Engineer: The target is a DUF6894 domain-containing protein from Microvirga.

Target sequence: MPRHYFHCTNGVDLVVDRRGRRVHPQRLERAAAHVAGSLMSGLPDLVDWSDWLVNVYDSDGSVVAIVPFCNAHA

Starting antibody Fv, numbered sequentially along each chain: VH: QVQLQQPGAELVRPGASVKLSCKASGYTFTYYFMNWFKQRPDQGLEWIGRINSYTGRTHYNQKFKDKAILTVDRSSSTAYMQLSSLTSEDSAVYYCTRIGFDIPTLKLKEYWGQGTSVTVSS VL: DVVMTQTPLSLPVSLGDQASISCRSSQTLLGSNGNTYLHWYLQKPGQSPKLLIYKASNRDSGVPDRFSGSGSGTDFTLKISRVEAEDLGVYFCSQVYQFPYTFGGGTKLEIK

Backbone model:
């Protein structure tokens, strides 16, 4: 199962997924939504998440999915 | 190599509208935000707004909320800014800028277009 | 809006001198994550601005190590250890802490 990296950004910040995760390709968007949800729950409500994206990278450095935080539902 | 191609000049009449283009190449357009800036020689740099190329969501400087409309055409990798009700105060150089992280290196990178000089004259 | 104040407006130097440019923000640019949302740009005559320093102290790739940024909170400094002819132009600080993004008024680095 290939390793993917779930980096989050709003264009001025970057939250790096240093370890990555082994995730089945069919579950990448669900995994990205979980990453987004965890980040939002860990920070104060004063943070504006509306422009945040999860960029999902494969081990070759290609983006294979993009998940906006506003579409990430628990 | 990353390039942001802007037309060099636009000559427009007062009261008219103009739609400025910014054609991106050398990167995947939807991965990054596009910012727009205005520069007059005596006024420095002003941020007009930015657009998320993936979602289409925009943020505007309130000064420009009734002046500028930012859009993207993902199929042509082109960002647009429409300026309306032009006056002499709108004569300036307008830049598009891709500001974001180069994900393979995790470093901030930014690229600027060459700028479009807009001249509003009667 | 966050007001960015640069000093001096003009900085005459001789080649080889050290130069120091100050930028002050009307509020802290330090985020809860420890990042400082201040950038420095150089614009040479007839050119687009170019990023020099991001997040207060990180040099953009290709920027010579004679450039350094420092500061925290509301007070920031850009230093050039040995000014070269290619360093001449107008320097801007900017904040990306909150919308609208705003710039300092600029500092012109010029030969005495």
């Amino acid at each position: 199962m290939p390793r993917h990296y779930f980096h989050c950004t709003n264009g001025v910040d970057l939250v790096v997924d240093r370890r990555g995760r082994r995730v089945h390709p069919q579950r990448l968007e669900r995994a990205a939504a979980h990453v987004a949800g965890s980040l939002m729950s860990g920070l104060p409500d004063l943070v504006d998440w509306s422009d945040w994206l999860v960029n999902v990278y494969d081990s070759d450095g290609s983006v294979v999915a993009i998940v906006p935080f506003c579409n990430a539902h628990a | 190599q990353v390039q942001l191609q802007q037309p060099g000049a636009e000559l427009v009449r007062p009261g008219a509208s103009v739609k400025l283009s910014c054609k991106a190449s050398g990167y995947t357009f939807t991965y990054y935000f596009m910012n727009w800036f205005k520069q007059r020689p005596d006024q420095g740099l002003e941020w007009i707004g930015r657009i998320n190329s993936y979602t289409g969501r925009t943020h505007y400087n309130q000064k420009f909320k009734d002046k500028a409309i930012l859009t993207v055409d993902r199929s042509s990798s082109t960002a647009y800014m429409q300026l309306s009700s032009l006056t002499s105060e709108d004569s300036a150089v307008y830049y598009c800028t891709r500001i974001g992280f180069d994900i393979p290196t995790l470093k901030l990178k930014e690229y600027w277009g060459q700028g479009t000089s807009v001249t509003v004259s009667s | 809006d966050v007001v960015m104040t640069q000093t001096p407006l003009s900085l005459p130097v001789s080649l080889g001198d050290q130069a120091s440019i100050s930028c002050r923000s009307s509020q802290t640019l330090l985020g809860s994550n420890g990042n400082t949302y201040l950038h420095w740009y150089l614009q040479k005559p007839g050119q687009s601005p170019k990023l020099l320093i991001y997040k207060a102290s990180n040099r953009d790739s290709g920027v010579p190590d004679r450039f350094s940024g420092s500061g925290s909170g509301t007070d920031f400094t850009l230093k050039i250890s040995r000014v070269e002819a290619e360093d001449l132009g107008v320097y801007f600080c900017s904040q990306v802490y909150q919308f609208p993004y705003t710039f300092g008024g600029g500092t012109k680095l010029e030969i005495k």

All structures and binding effects here are computed predictions, not measurements.

What does heavy Y31N+R50Y+I103T, with an edit in each heavy CDR, do in the first round?

Analyst: It ranks lower, so the starting design remains the template. Heavy N31 still touches target V63, but loses tyrosine's hydrogen bond to that backbone and its contact with target I66. Heavy Y50 hydrogen-bonds to target D51, replacing a salt bridge there and a bond to the target N10 backbone. Heavy T103 adds a hydrogen bond to target Y57. The losses probably outweigh the gains, though no single edit can be blamed.

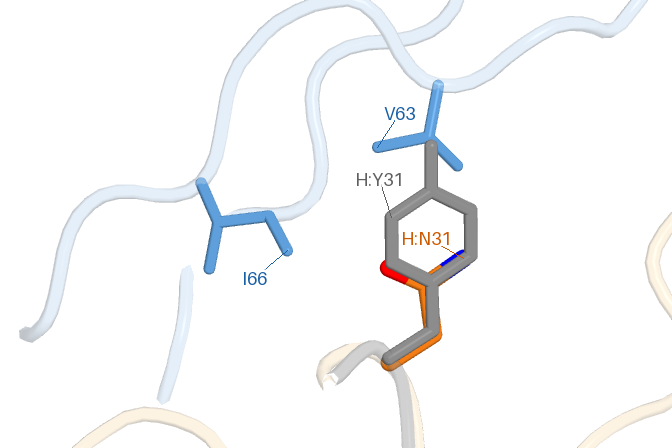
Heavy Y31N is shown with target V63 and I66, with the old side chain gray, the new one orange and target residues blue. The close-ups each come from a single predicted structure, whose polar contacts are dashed; the text goes by what most predictions agree on, which may be fewer bonds.

Engineer: What about heavy I103L, in CDR-H3?

Analyst: Predicted affinity is essentially unchanged, and the template keeps isoleucine. Both side chains rest against target Y57, which suggests that this aromatic ring accepts either shape of aliphatic partner.

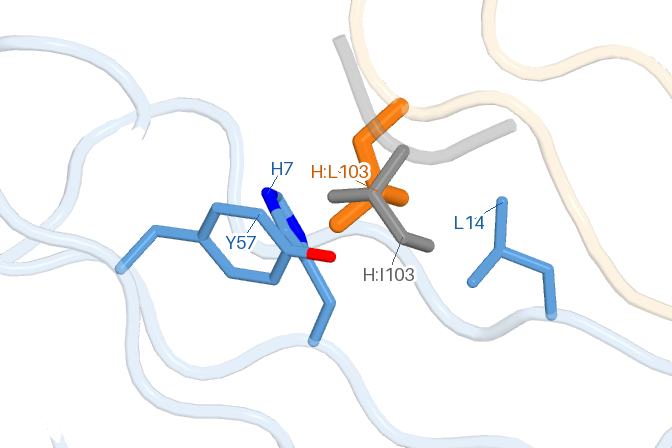
Heavy I103L appears with target H7, L14 and Y57.

Engineer: How does heavy F33S+R50I+G100W fare, across the three heavy CDRs?

Analyst: It ranks far lower and is dropped. In the template, heavy F33 lies against target N10, G11 and D51, heavy R50 pairs with target D51, and heavy G100 grazes target G11. The variant cannot be placed reliably, so its contacts are unknown. Losing a ring and a charge while adding bulk may spoil the fit.

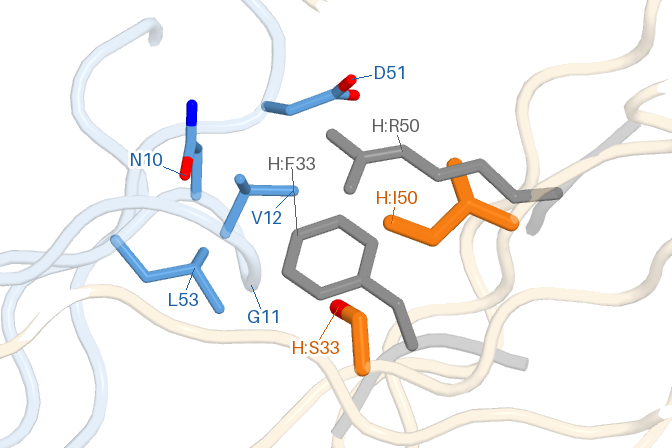
Heavy F33S+R50I is shown with target N10, G11, V12, D51 and L53.

Engineer: And heavy F101N, in CDR-H3?

Analyst: The modelled interface deteriorates, so phenylalanine stays. Its ring spans target V12, D13 and L14, whereas asparagine reaches only target L14. A small polar side chain seems to cover too little of this partly hydrophobic loop.

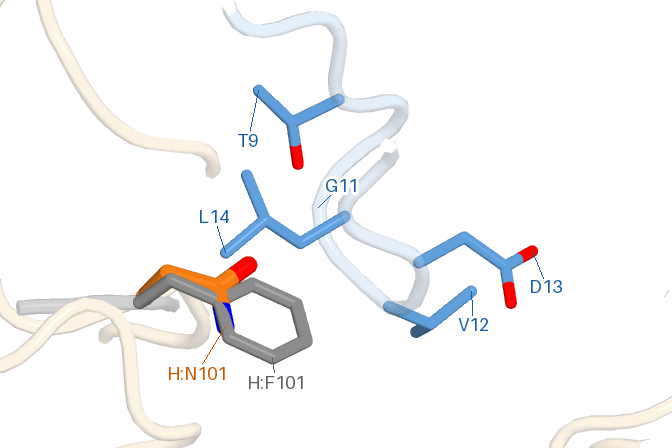
Heavy F101N is drawn beside target V12, D13 and L14.

Engineer: What happens with heavy F33Y, in CDR-H1?

Analyst: Predicted affinity increases, and this becomes the template. The ring keeps its contacts with target N10, G11 and D51, while the added hydroxyl hydrogen-bonds to the backbone of target T9 and D51. Heavy R57 and H59 also settle against target D51. Tyrosine appears to satisfy backbone polar groups without giving up any packing.

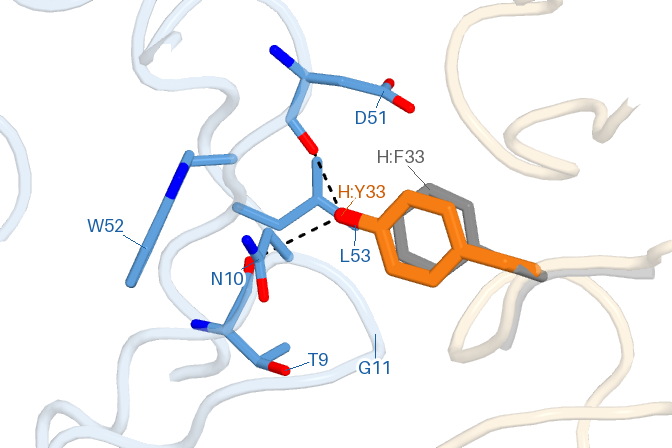
Heavy F33Y is shown among target T9, N10, G11 and D51.

Engineer: What comes of heavy Y33S+R50N+F101I?

Analyst: This is expected to be a much weaker binder, and the template stands. The edits remove the tyrosine that bonds to the target backbone, the arginine that pairs with target D51, and the ring over target V12 to L14. No trustworthy binding geometry emerges, so there are no new contacts to apportion the damage.

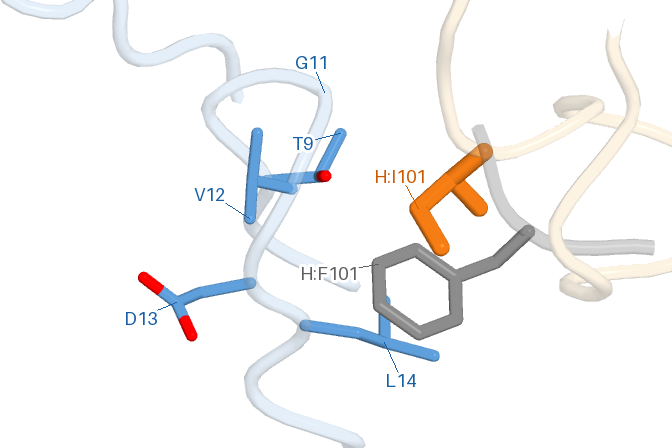
Heavy F101I appears beside target V12, D13 and L14.

Engineer: How about heavy F101W?

Analyst: It ranks about level with the template and is not adopted. Tryptophan covers target V12, D13 and L14 as phenylalanine does, and its extra hydrogen bond to the target V12 backbone brings no clear benefit. Together with the asparagine result, this suggests that broad coverage is what matters here.

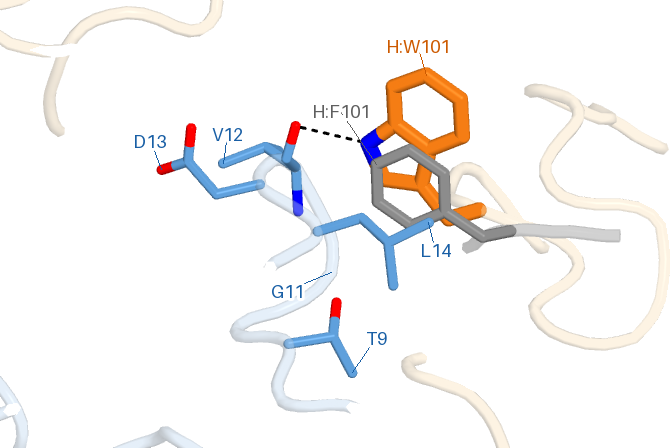
Heavy F101W is shown with target V12, D13 and L14.

Engineer: What does heavy N52K do in CDR-H2?

Analyst: It is predicted to destabilize the complex severely, so asparagine stays. Heavy N52 hydrogen-bonds to target D51, and with lysine the model finds no dependable pose. A positive charge near an aspartate might look attractive, but lysine may simply be too long for this space.

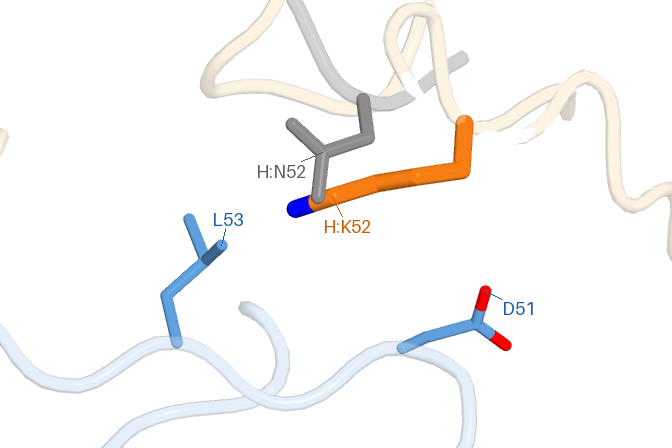
Heavy N52K is drawn with target D51 and L53.

Engineer: And heavy F29D, in CDR-H1?

Analyst: The modelled interface improves, making this the template. Phenylalanine has no consistent target contact, and aspartate only brushes target V63. The larger changes lie elsewhere: heavy F101 gains target H7 and Y57, and heavy L108 gains target T9. Meanwhile, heavy Y31 loses its packing against target V63 and I66, and heavy N52 its bond to target D51. Heavy position 29 usually anchors the loop inward, so replacing its ring may let the binder sit differently.

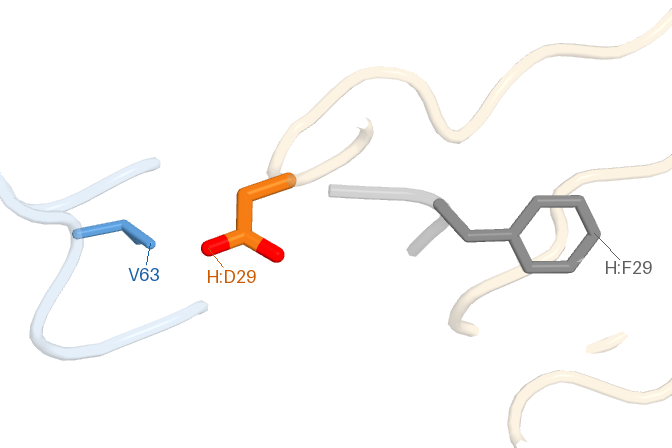
Heavy F29D is shown near target V63, with the old binder laid onto the new pose.

Engineer: What about heavy Y33R+Y54L + light S32N, in CDR-H1, CDR-H2 and CDR-L1?

Analyst: Predicted affinity decreases sharply, and none is kept. Heavy R33 bonds to the backbone of target N10 and D51, where tyrosine reaches target T9 and D51, and heavy R50 loses its own bond to target N10. Heavy L54 retains contact with target L53, I66 and P68, while light N32 newly meets target L46. The two arginines may compete, but these modest contact changes do not fully explain so large a drop.

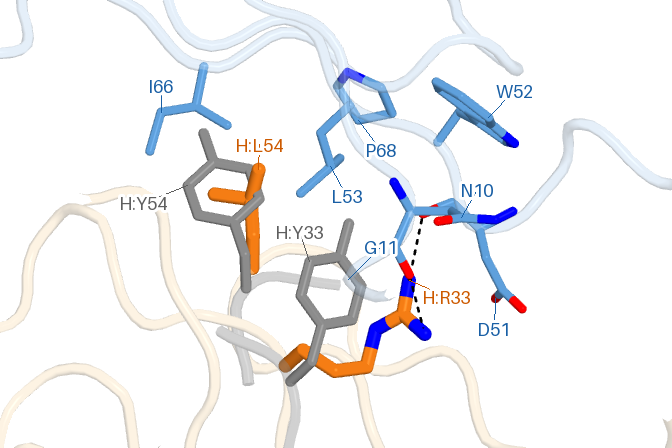
Heavy Y33R+Y54L appears with target N10, G11, D51, L53, I66 and P68.

Engineer: How does heavy R50P + light S32R+Y37T turn out?

Analyst: The modelled interface deteriorates greatly, and the template is retained. Heavy P50 loses the salt bridge to target D51 and the backbone bond to target N10. Light Y37 lies against target V12 and hydrogen-bonds to target D13, whereas threonine only skims the valine. Light N35 and K55 also lose hydrogen bonds to that loop, and light position 32 stays unengaged. Weakening both chains' hold at once is a plausible cause.

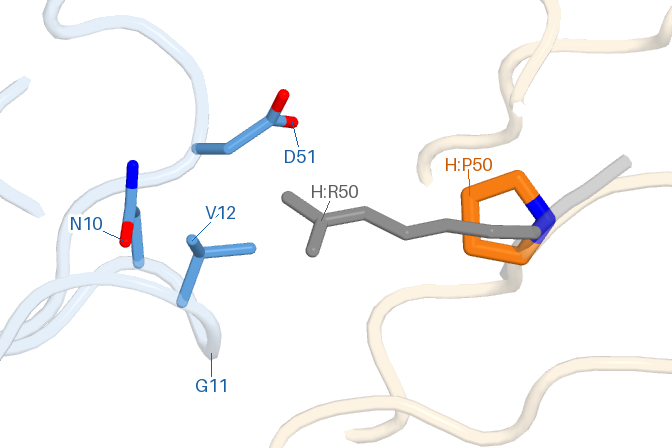
Heavy R50P is shown with target N10, G11, V12 and D51.

Engineer: What is the effect of heavy K107Q, in CDR-H3?

Analyst: The ranking hardly moves, and lysine stays. Either side chain makes only glancing contact with target L14, so the charge probably contributes little.

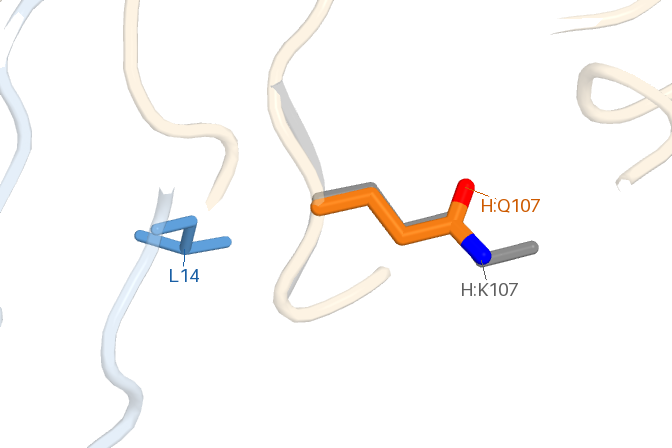
Heavy K107Q is drawn near target L14.

Engineer: And light V96I, in CDR-L3?

Analyst: Predicted affinity holds steady, leaving the template as it is. Both residues sit against target V12, a hydrophobic pairing to which the extra carbon adds no new partner.

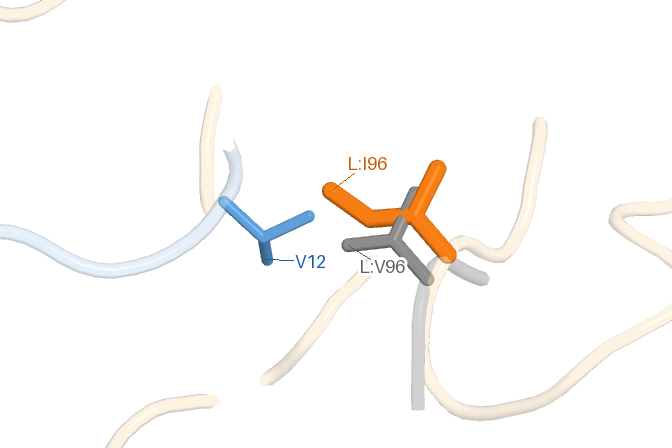
Light V96I appears beside target V12.

Engineer: What does heavy R57N give, in CDR-H2?

Analyst: It is expected to bind about equally well and is not taken up in this round. Arginine touches target S50 and forms a salt bridge with target D51, while asparagine hydrogen-bonds to the target S50 backbone. Heavy Y33 also gains contact with target T9 and L53. These gains may offset the lost salt bridge.

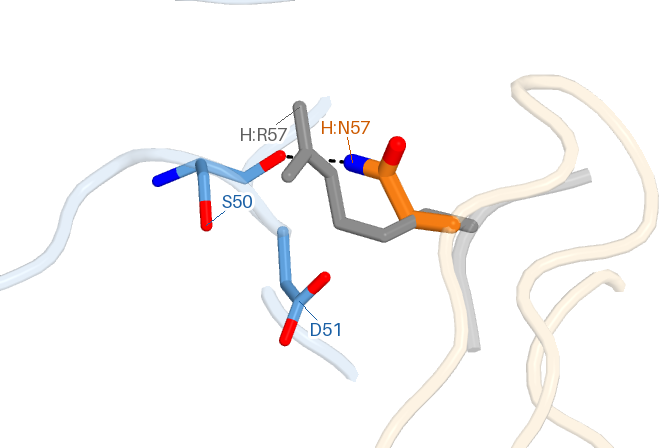
Heavy R57N is shown with target S50 and D51.

Engineer: How about heavy T28D, in CDR-H1?

Analyst: It ranks much the same, so threonine remains. Neither residue engages the target consistently. Heavy Y33 again picks up target T9 and L53, which suggests that those contacts alone do not lift a design.

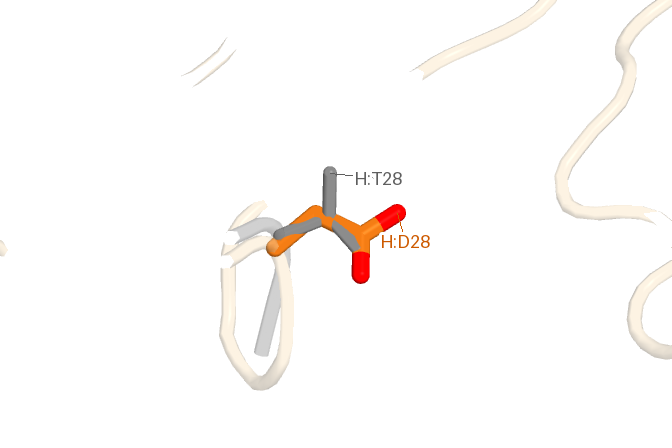
Heavy T28D is shown with no target residue near enough to draw.

Engineer: What happens with heavy R57N+P104G + light V96I?

Analyst: The combination is predicted to stabilize the complex and becomes the template. Heavy N57 again trades the salt bridge for a bond to the target S50 backbone, light I96 stays against target V12, and heavy Y33 gains packing with target T9, D51 and L53. Heavy position 104, in CDR-H3, has no lasting target contact as proline or glycine. The other two edits are neutral separately, so glycine may relax the loop or small effects may add up. The contacts do not settle which.

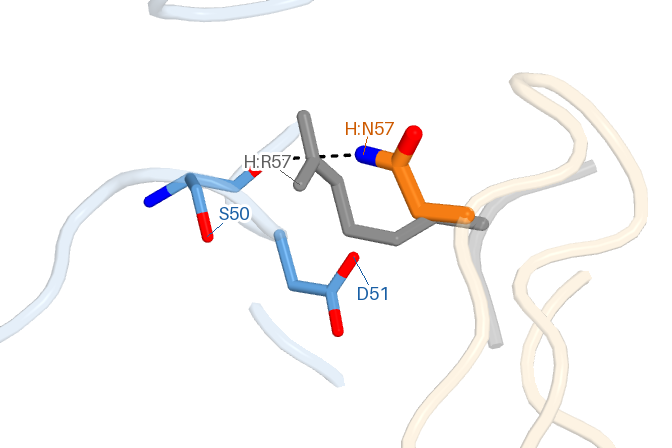
Heavy R57N is drawn alongside target S50 and D51.

Engineer: And heavy H59K+I103Y + light I96V?

Analyst: That design ranks lower and is set aside. In CDR-H2, heavy H59 hydrogen-bonds to target D51, whereas lysine only grazes target D48, S50 and D51. Heavy Y103 keeps target Y57 and adds target G61, and light V96 still meets target V12. Heavy Y31 and N52 regain contacts, but heavy D29 loses target V63 and heavy T30 loses its hydrogen bond and packing with target Y57. The missing histidine bond or crowding by the new tyrosine could be responsible.

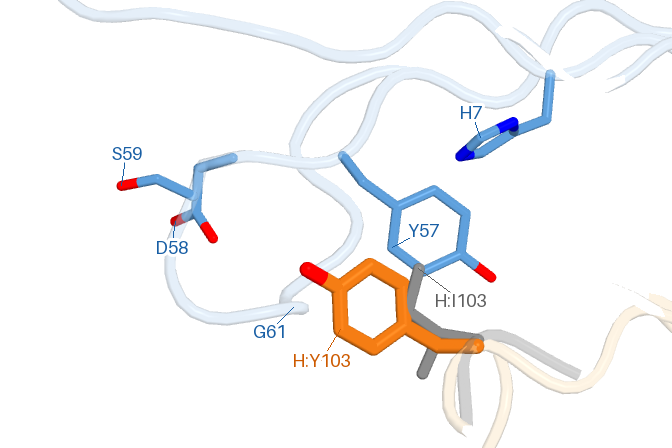
Heavy I103Y appears with target H7, Y57 and G61.

Engineer: What does heavy Y33A do?

Analyst: Predicted affinity decreases, and tyrosine stays. Alanine loses the backbone bonds to target T9 and D51, along with the ring's packing there and against target N10, G11 and L53. Heavy D29 and T30 also lose contact with target V63 and Y57, respectively, so the tyrosine may help position the rest of CDR-H1.

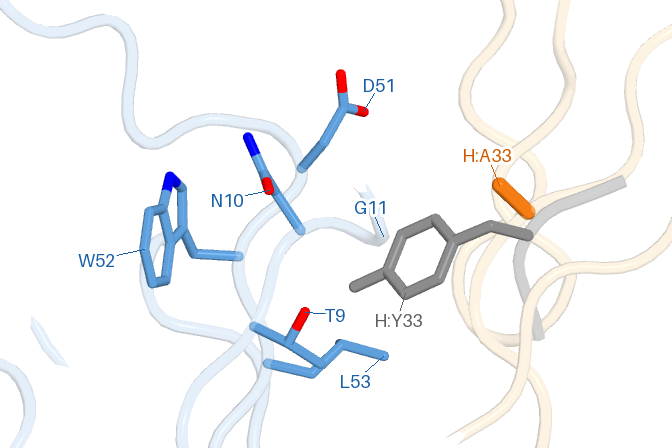
Heavy Y33A is shown among target T9, N10, G11, D51 and L53.

Engineer: Which design is best overall?

Analyst: The template carrying heavy F29D+F33Y+R57N+P104G + light V96I. It ranks far higher than the start, and its interface is predicted with confidence.

Its sequence is: VH: QVQLQQPGAELVRPGASVKLSCKASGYTDTYYYMNWFKQRPDQGLEWIGRINSYTGNTHYNQKFKDKAILTVDRSSSTAYMQLSSLTSEDSAVYYCTRIGFDIGTLKLKEYWGQGTSVTVSS VL: DVVMTQTPLSLPVSLGDQASISCRSSQTLLGSNGNTYLHWYLQKPGQSPKLLIYKASNRDSGVPDRFSGSGSGTDFTLKISRVEAEDLGVYFCSQIYQFPYTFGGGTKLEIK

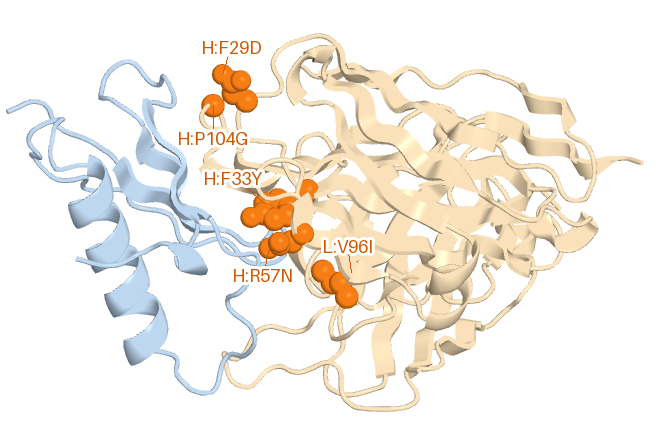
The whole final complex is shown with the target pale blue, the binder pale orange and side chains that differ from the start as orange spheres.

Engineer: What does this target want from a binder?

Analyst: The predictions favor a hold on target T9 to L14 and on the region around target D51. Tyrosine at heavy 33 bridges the two, combining ring packing with backbone hydrogen bonds. Heavy R50 and H59 give target D51 a salt bridge and a hydrogen bond, while light N35, Y37 and K55 supply polar partners for target D13, although no single edit isolates their worth.

Around these, the models favor hydrophobic cover: an aromatic ring at heavy 101 by target L14, aliphatic side chains at heavy 103 and light 96 against target Y57 and V12, and heavy Y54 over target L53, I66 and P68. They also prefer aspartate to phenylalanine at heavy 29, and favor heavy N57 and G104 with light I96 as a set, perhaps through loop shape.

The predictions argue against alanine at heavy 33, asparagine at heavy 101, lysine at heavy 52, and combinations that replace heavy Y33 or R50.